# Reading a minibinder's interface with an isochorismatase family protein

The target, an isochorismatase family protein from Actinomycetes: MGGVRGYPEIAQRADQATQVFTKVYASVFAGTGLEAWLRESNIDTITLTGFMTNNCVIGSVAAAEPLGFNVEVLSDATGAINIANEAGSASAQQIHETLMTLLHSNWAAVSTTDQWLSALNSGSALAGSNLIVSAAQGHEQYQR

The starting minibinder, 79 residues long: MKKKLKEIPESYKNKALITTTGKVKVKKFKNELEAYETLDESAKDMIRIAKEEYGVDLPIMKETRKKIKEDIKEIKKNN

Structure prediction before any mutation:
Amino acid sequence: MGGVRGYPEIAQRADQATQVFTKVYASVFAGTGLEAWLRESNIDTITLTGFMTNNCVIGSVAAAEPLGFNVEVLSDATGAINIANEAGSASAQQIHETLMTLLHSNWAAVSTTDQWLSALNSGSALAGSNLIVSAAQGHEQYQR
Amino acid sequence: MKKKLKEIPESYKNKALITTTGKVKVKKFKNELEAYETLDESAKDMIRIAKEEYGVDLPIMKETRKKIKEDIKEIKKNN
Repeated sequence: MGGVRGYPEIAQRADQATQVFTKVYASVFAGTGLEAWLRESNIDTITLTGFMTNNCVIGSVAAAEPLGFNVEVLSDATGAINIANEAGSASAQQIHETLMTLLHSNWAAVSTTDQWLSALNSGSALAGSNLIVSAAQGHEQYQR
Repeated sequence: MKKKLKEIPESYKNKALITTTGKVKVKKFKNELEAYETLDESAKDMIRIAKEEYGVDLPIMKETRKKIKEDIKEIKKNN
């Protein structure tokens, strides 16, 4: 008797704790089985890496909030691209830094890979900022 | 400097690493080495896709990957 055929079933089972989904939208959740897999696996916190910051990362963070997942984003394991169009233009660096600041202010804990690994090794929590603190610090910084 | 293989702390057992390059890859990891290896594979995929699909080099991610690979070597050497 084979195991469970047809669900969830990565035919290879090469990595029992790994799943792969075909992306349909910018969000990793929309049109995929990812939410179901995370809940079946008792996952409450997701750590996002990948490309592009300005597409799949921001889309996934926004989708995760109403689903009730805590989100972490690795700022040095995500990246953006240069964008220009009729509305304006921005470099990859400008886009990426702006989005990391915004995510850390409200929707995610943004950290570097080294910080994340240190927290993992020590069992420490990663925390984001919040809008009240981030706005106050931004006001202070940009009054000069 | 010496890296020892460690179990994932209890507070992190409900955490999964998700890579959003091309496909969505999600990984639960049972120890520190798996986390490092997952991050290495993710960085490799991102560097490849950025170059092949967008013509973009990711120098910061290449440096992150280099550090991760050094840590992996140290963990394996000590275990």

The binder's first strand pairs with the target's backbone from Thr45 to Thr49, and its second with target Gln19 and Phe21. Its helices and loops cover the target helix bearing Trp116 and Leu120, and the target loops around Phe51 and Asp76.

All structures and binding changes here are computed predictions, unconfirmed by measurement. Each design is built on and compared with the baseline, the best design so far.

## The first strand and its surroundings

Should the design with K6N, K15R and K67D be considered a downgrade from the start? No, it is predicted to be a lateral move. On the binder's first strand, Arg15 keeps lysine's salt bridge to target Glu72 but loses contact with target Trp116. Binder Asp67 brings a like charge near target Asp114, while position 6 makes no steady contact either way.

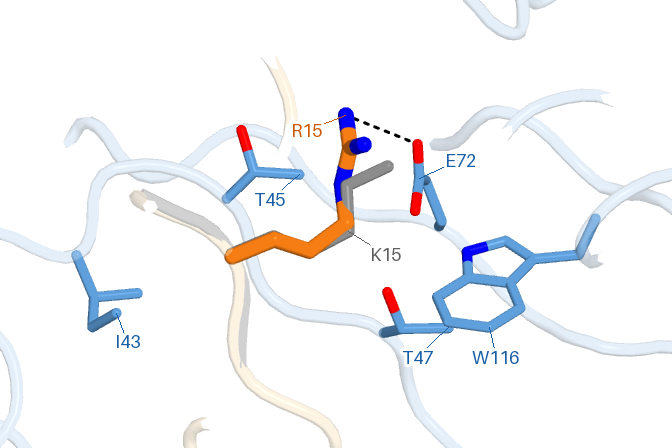
K15R beside target Thr45, Glu72 and Trp116, with the old side chain gray, the new one orange and target residues blue. Here and below, any dashes link polar atoms that lie close in one sampled model; the discussion ignores those that don't recur across predictions.

After Y12R, M61V and D71E, does the binder hold the target more or less avidly? More avidly, the prediction suggests, and this becomes the baseline. The binder's loop residue Arg12 keeps a hydrogen bond to target Ser124 but packs less widely than tyrosine. On its second helix, Val61 retains target Ala77 and loses Thr78, while position 71 has no steady partner. These contacts do not explain the gain.

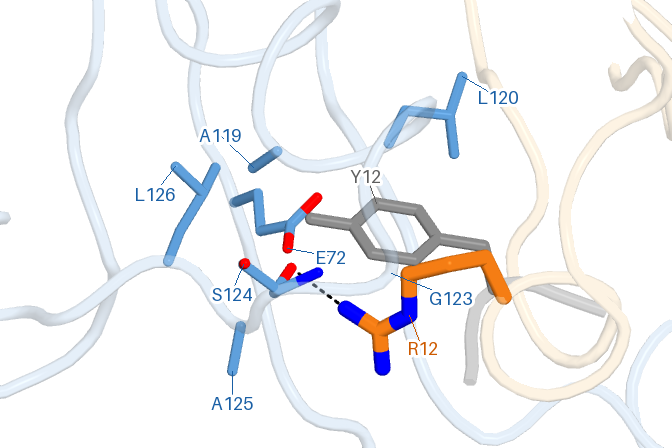
Y12R beside target Ala119, Leu120, Gly123 and Ser124.

Would the design with T20M and S42L outcompete the baseline? Plausibly not; they are modelled as evenly matched. In the loop between the binder's strands, Met20 trades a side-chain hydrogen bond to target Thr49 for packing against target Cys56 and Val57, perhaps an even exchange. Binder Leu42 settles against that same threonine.

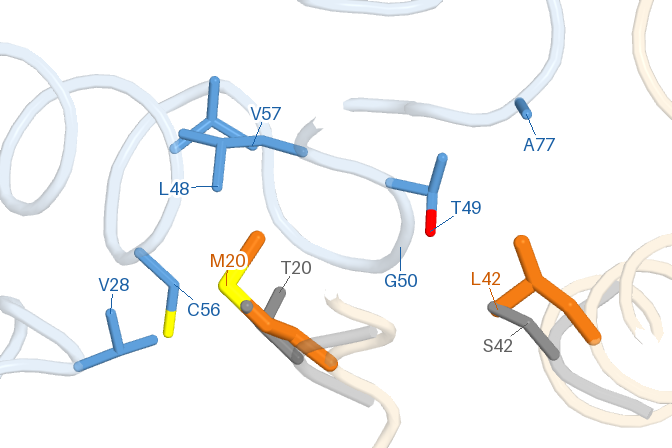
T20M and S42L among target Val28, Thr49, Cys56 and Val57.

How would you characterise the effect of K13Y, E32P and I49L? Neutral: predicted binding is unaltered. On the binder's first helix, Pro32 gives up a hydrogen bond to target Asn121, while Leu49 covers target Phe51 as isoleucine does. Either residue at binder position 13 only grazes target Ile43.

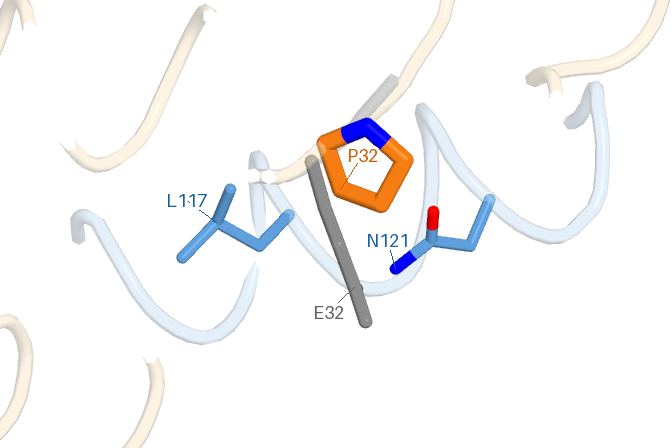
E32P near target Leu117 and Asn121.

Are T19S and S42Y harmful or helpful to the complex? Helpful, by prediction, and both carry forward. Binder positions 19, on the first strand, and 42, on the first helix, only brush target Thr49 before and after. The benefit may be indirect, since binder Thr20 gains hydrogen bonds to target Lys23 and Phe51 and contact with Cys56. Neither mutation can be credited alone.

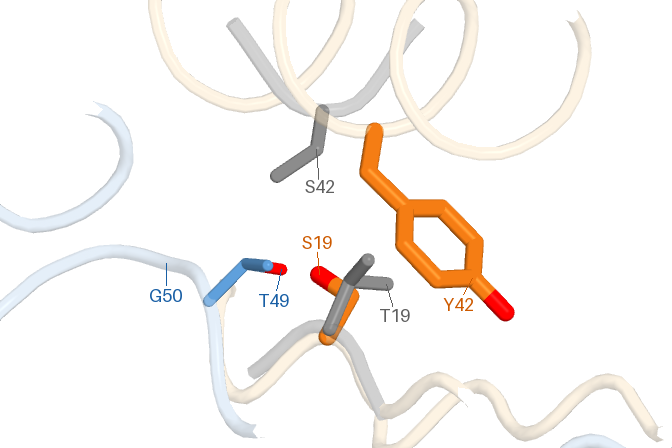
S42Y and T19S near target Thr49 and Gly50.

## The hairpin and the helices beside it

What is the expected affinity change with K23P and Y36L? None to speak of. In the binder's hairpin loop, Pro23 loosens the contact with target Val20. Binder Leu36 rests on target Leu117 as tyrosine does, suggesting that this hydrophobic contact needs no aromatic ring.

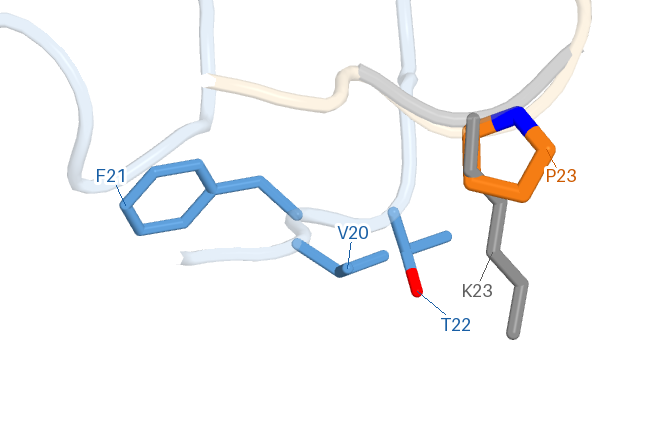
K23P beside target Val20, Phe21 and Thr22.

Is the design with K13Y, T20R and Y42T a downgrade from the baseline? Yes, a large predicted downgrade, and it is dropped. Binder Arg20 still pairs with the target's backbone but loses threonine's side-chain hydrogen bonds to target Thr49 and Phe51, along with its packing against Val28. A long, charged side chain may suit this largely nonpolar spot poorly. Binder positions 13 and 42 remain marginal contacts, though removing Tyr42 could also contribute.

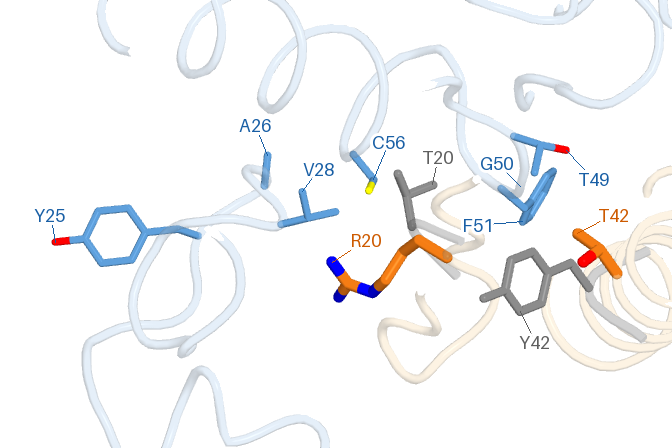
T20R and Y42T among target Val28, Thr49, Phe51 and Cys56.

After I8Y, I18T and K23W, is binding more or less avid? Apparently neither; computed binding looks unchanged. Binder Thr18 preserves the strand pairing but loses isoleucine's hydrophobic contacts with target Leu34 and Ile46, picking up Val28. Binder Tyr8 adds a hydrogen bond to target Asn121, possibly compensating, and binder Trp23 stays against target Val20.

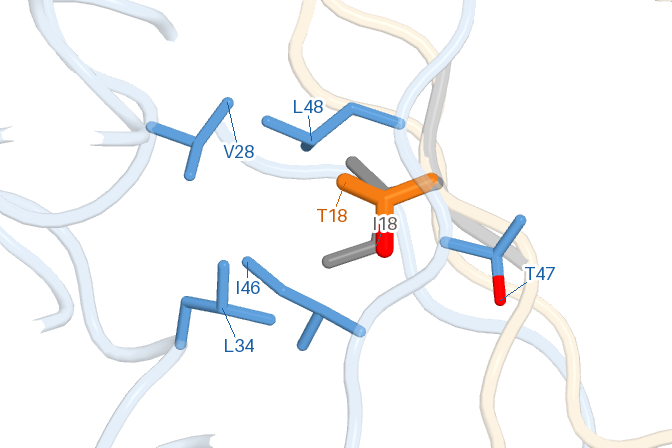
I18T among target Val28, Leu34, Ile46 and Leu48.

Would K15L with T20V outcompete the baseline? Plausibly not; the prediction puts them level. Binder Leu15 exchanges the salt bridge to target Glu72 for contact with target Ile46 and Trp116. Binder Val20, shaped like threonine, still meets target Val28 and Cys56, so the hydroxyl's hydrogen bonds appear dispensable here.

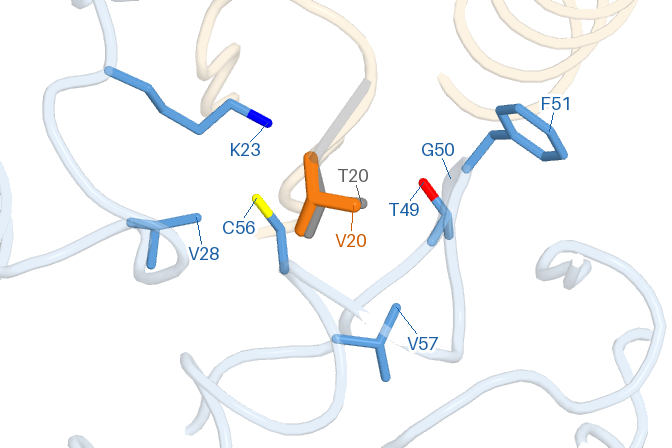
T20V among target Val28, Gly50 and Cys56.

How would you describe the effect of L58V and V61H? Unfavourable: predicted binding suffers, and the baseline stands. Binder Val58 still touches target Phe51, but binder His61 meets target Asp76 instead of Ala77, while binder Ile60 and Thr64 lose contacts with that aspartate. The bulkier, polar ring may unsettle the second helix.

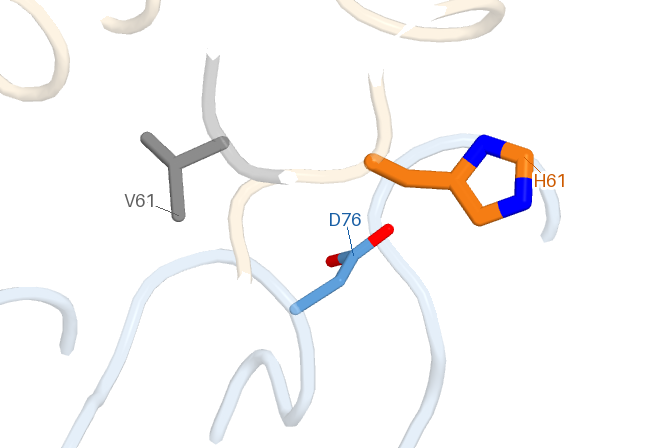
V61H beside target Asp76, with the old binder laid onto the new pose.

Do S19D, K25R and K27A harm or help the complex? Neither; they are modelled as roughly neutral. On the binder's second strand, Ala27 forfeits a hydrogen bond to target Thr18, while Arg25 makes fuller contact with target Val20. Binder Asp19 only skims the target. The strands may depend more on backbone pairing than on these side chains.

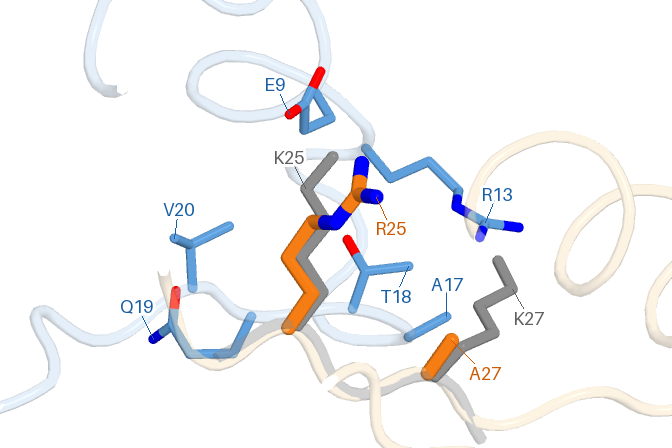
K27A and K25R along target Ala17, Thr18, Gln19 and Val20.

What affinity change is expected from S11K, E32S and M46Q? Essentially none. On the binder's first helix, Gln46 stays against target Gly50 and Phe51, replacing methionine's packing against Ala77 and Thr78 with hydrogen bonds to the target backbone at Ala77 and Gly79. The amide may repay the lost packing. Binder Ser32 hydrogen-bonds to target Asn121, and binder Lys11 finds no lasting partner.

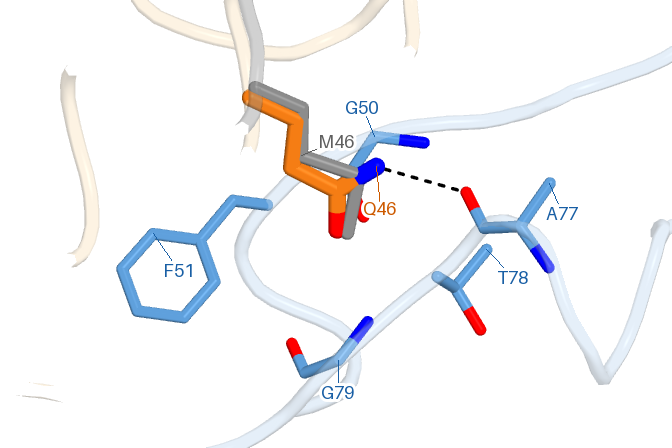
M46Q among target Gly50, Phe51, Ala77 and Gly79.

Should V26M with L39R count as a downgrade? Yes, it is a predicted downgrade, and neither mutation is kept. Binder Met26 retains valine's contacts, including target Leu34 and Trp37, and adds Phe21. Binder Arg39 leaves target Trp116 for a salt bridge with Asp76 and a hydrogen bond to Thr113. Burying a charge may cost more than these bonds return, or methionine may crowd its site; the pair cannot be separated.

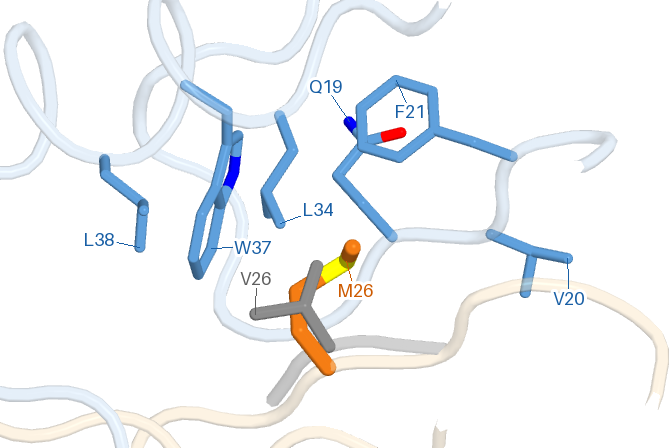
V26M among target Gln19, Phe21, Leu34 and Trp37.

## The binder's N-terminal loop and its neighbours

After I8M and S11T, does the binder hold on more or less avidly? Apparently neither, as modelled. Binder Met8 leaves target Leu120 and merely grazes Ala125, while binder Thr11, like serine, hardly reaches target Gly123. Packing at position 8 seems to matter little.

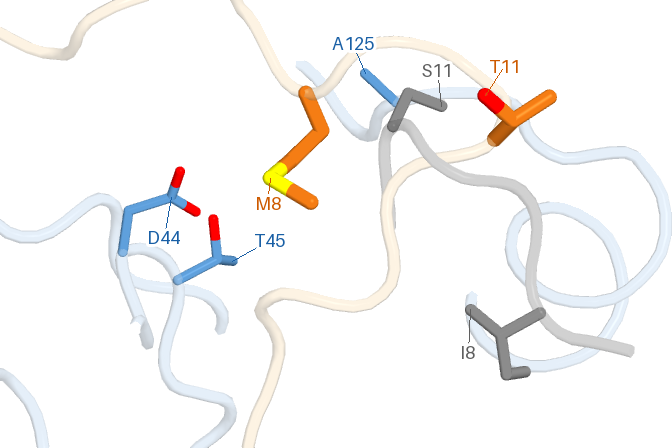
I8M and S11T with target Asp44, Thr45 and Ala125, the old binder laid onto the new pose.

Would the design with R12Y and E32N outcompete the baseline? Yes, the prediction suggests it would, and it becomes the baseline. The binder's restored Tyr12 keeps arginine's contacts and adds target Trp116, Ala119 and a hydrogen bond to the backbone of Leu120. Binder Asn32 touches that leucine and hydrogen-bonds to target Asn121. An aromatic ring plausibly suits this hydrophobic patch, in which case the earlier gain with Y12R came from its companions, but no design isolates position 12.

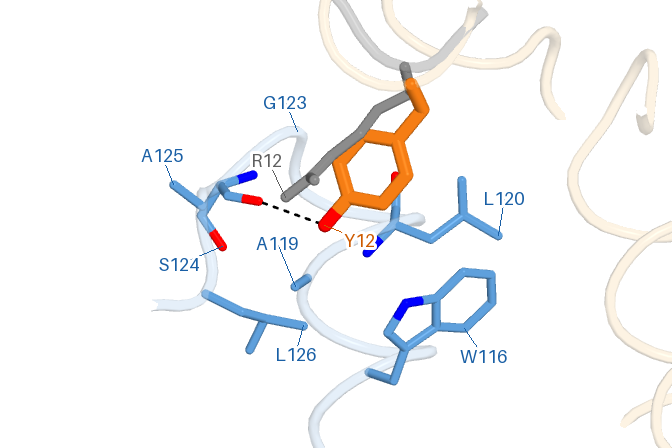
R12Y among target Trp116, Ala119, Leu120 and Ser124.

How would you characterise the effect of I8L and L58T? Neutral: computed binding holds steady. Binder Leu8 only brushes target Leu120, and binder Thr58 loses hold of target Phe51. This tolerance at position 58 points to V61H as the likelier cause of the setback it shares with L58V.

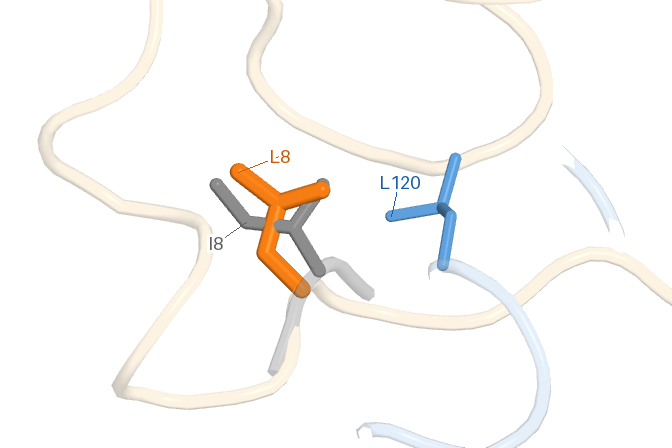
I8L beside target Leu120.

Are N14K and K15L harmful or helpful? Neither; the predicted effect is roughly neutral. Binder Lys14 keeps the backbone hydrogen bonds to target Asp44 and Thr45, shifting its packing from Asn42 to Asp44. Binder Leu15 again swaps the salt bridge for contact with target Trp116, apparently a fair trade.

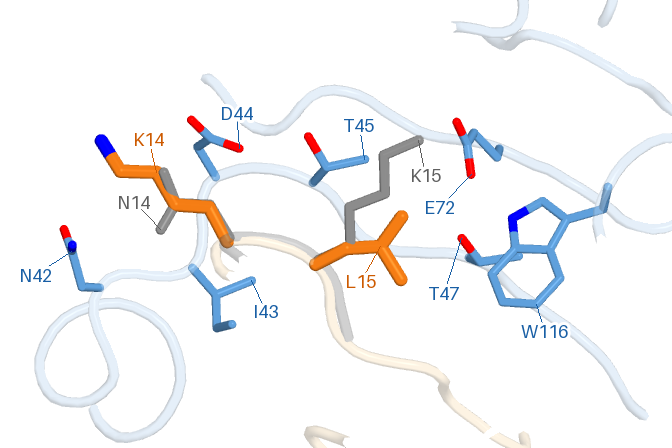
N14K and K15L near target Asp44, Thr45, Glu72 and Trp116.

## The whole interface

The best design overall carries T19S, E32N, S42Y, M61V and D71E, and is predicted to bind far better than the start, with a confidently modelled interface.

Its sequence: MKKKLKEIPESYKNKALISTTGKVKVKKFKNNLEAYETLDEYAKDMIRIAKEEYGVDLPIVKETRKKIKEEIKEIKKNN

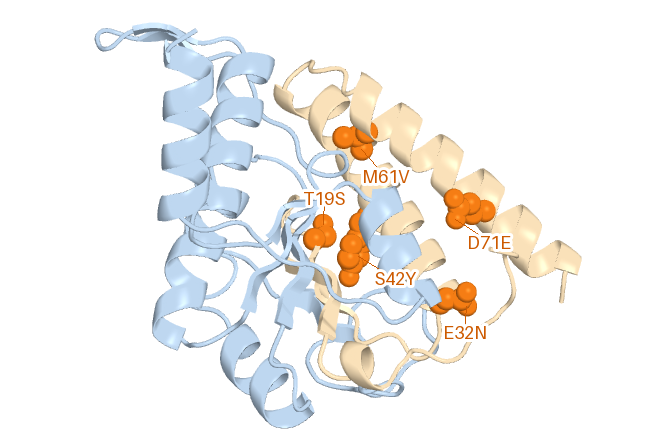
The final complex, with the target pale blue, the binder pale orange and side chains that differ from the start as orange spheres.

The predictions favor a binder that pairs its backbone with the target's through positions 14, 16, 18, 20, 24, 26 and 28, and surrounds that pairing with hydrophobic packing. Binder Ile18 and Val26 meet target Leu34; binder Tyr12, Phe29 and Leu39 cover target Trp116; and binder Met46 and Tyr54 lie against target Phe51.

They also favor an uncharged side chain at binder position 20, a compact nonpolar one at 61, Ser19 together with Tyr42, and aromatic Tyr12 together with polar Asn32. Binder positions 8, 15, 23 and 58 appear forgiving. The combinations to avoid put arginine at 20 while removing Tyr42, histidine at 61 with Val58, or arginine at 39 with Met26. Because the mutations come in groups, each single-residue preference remains an inference.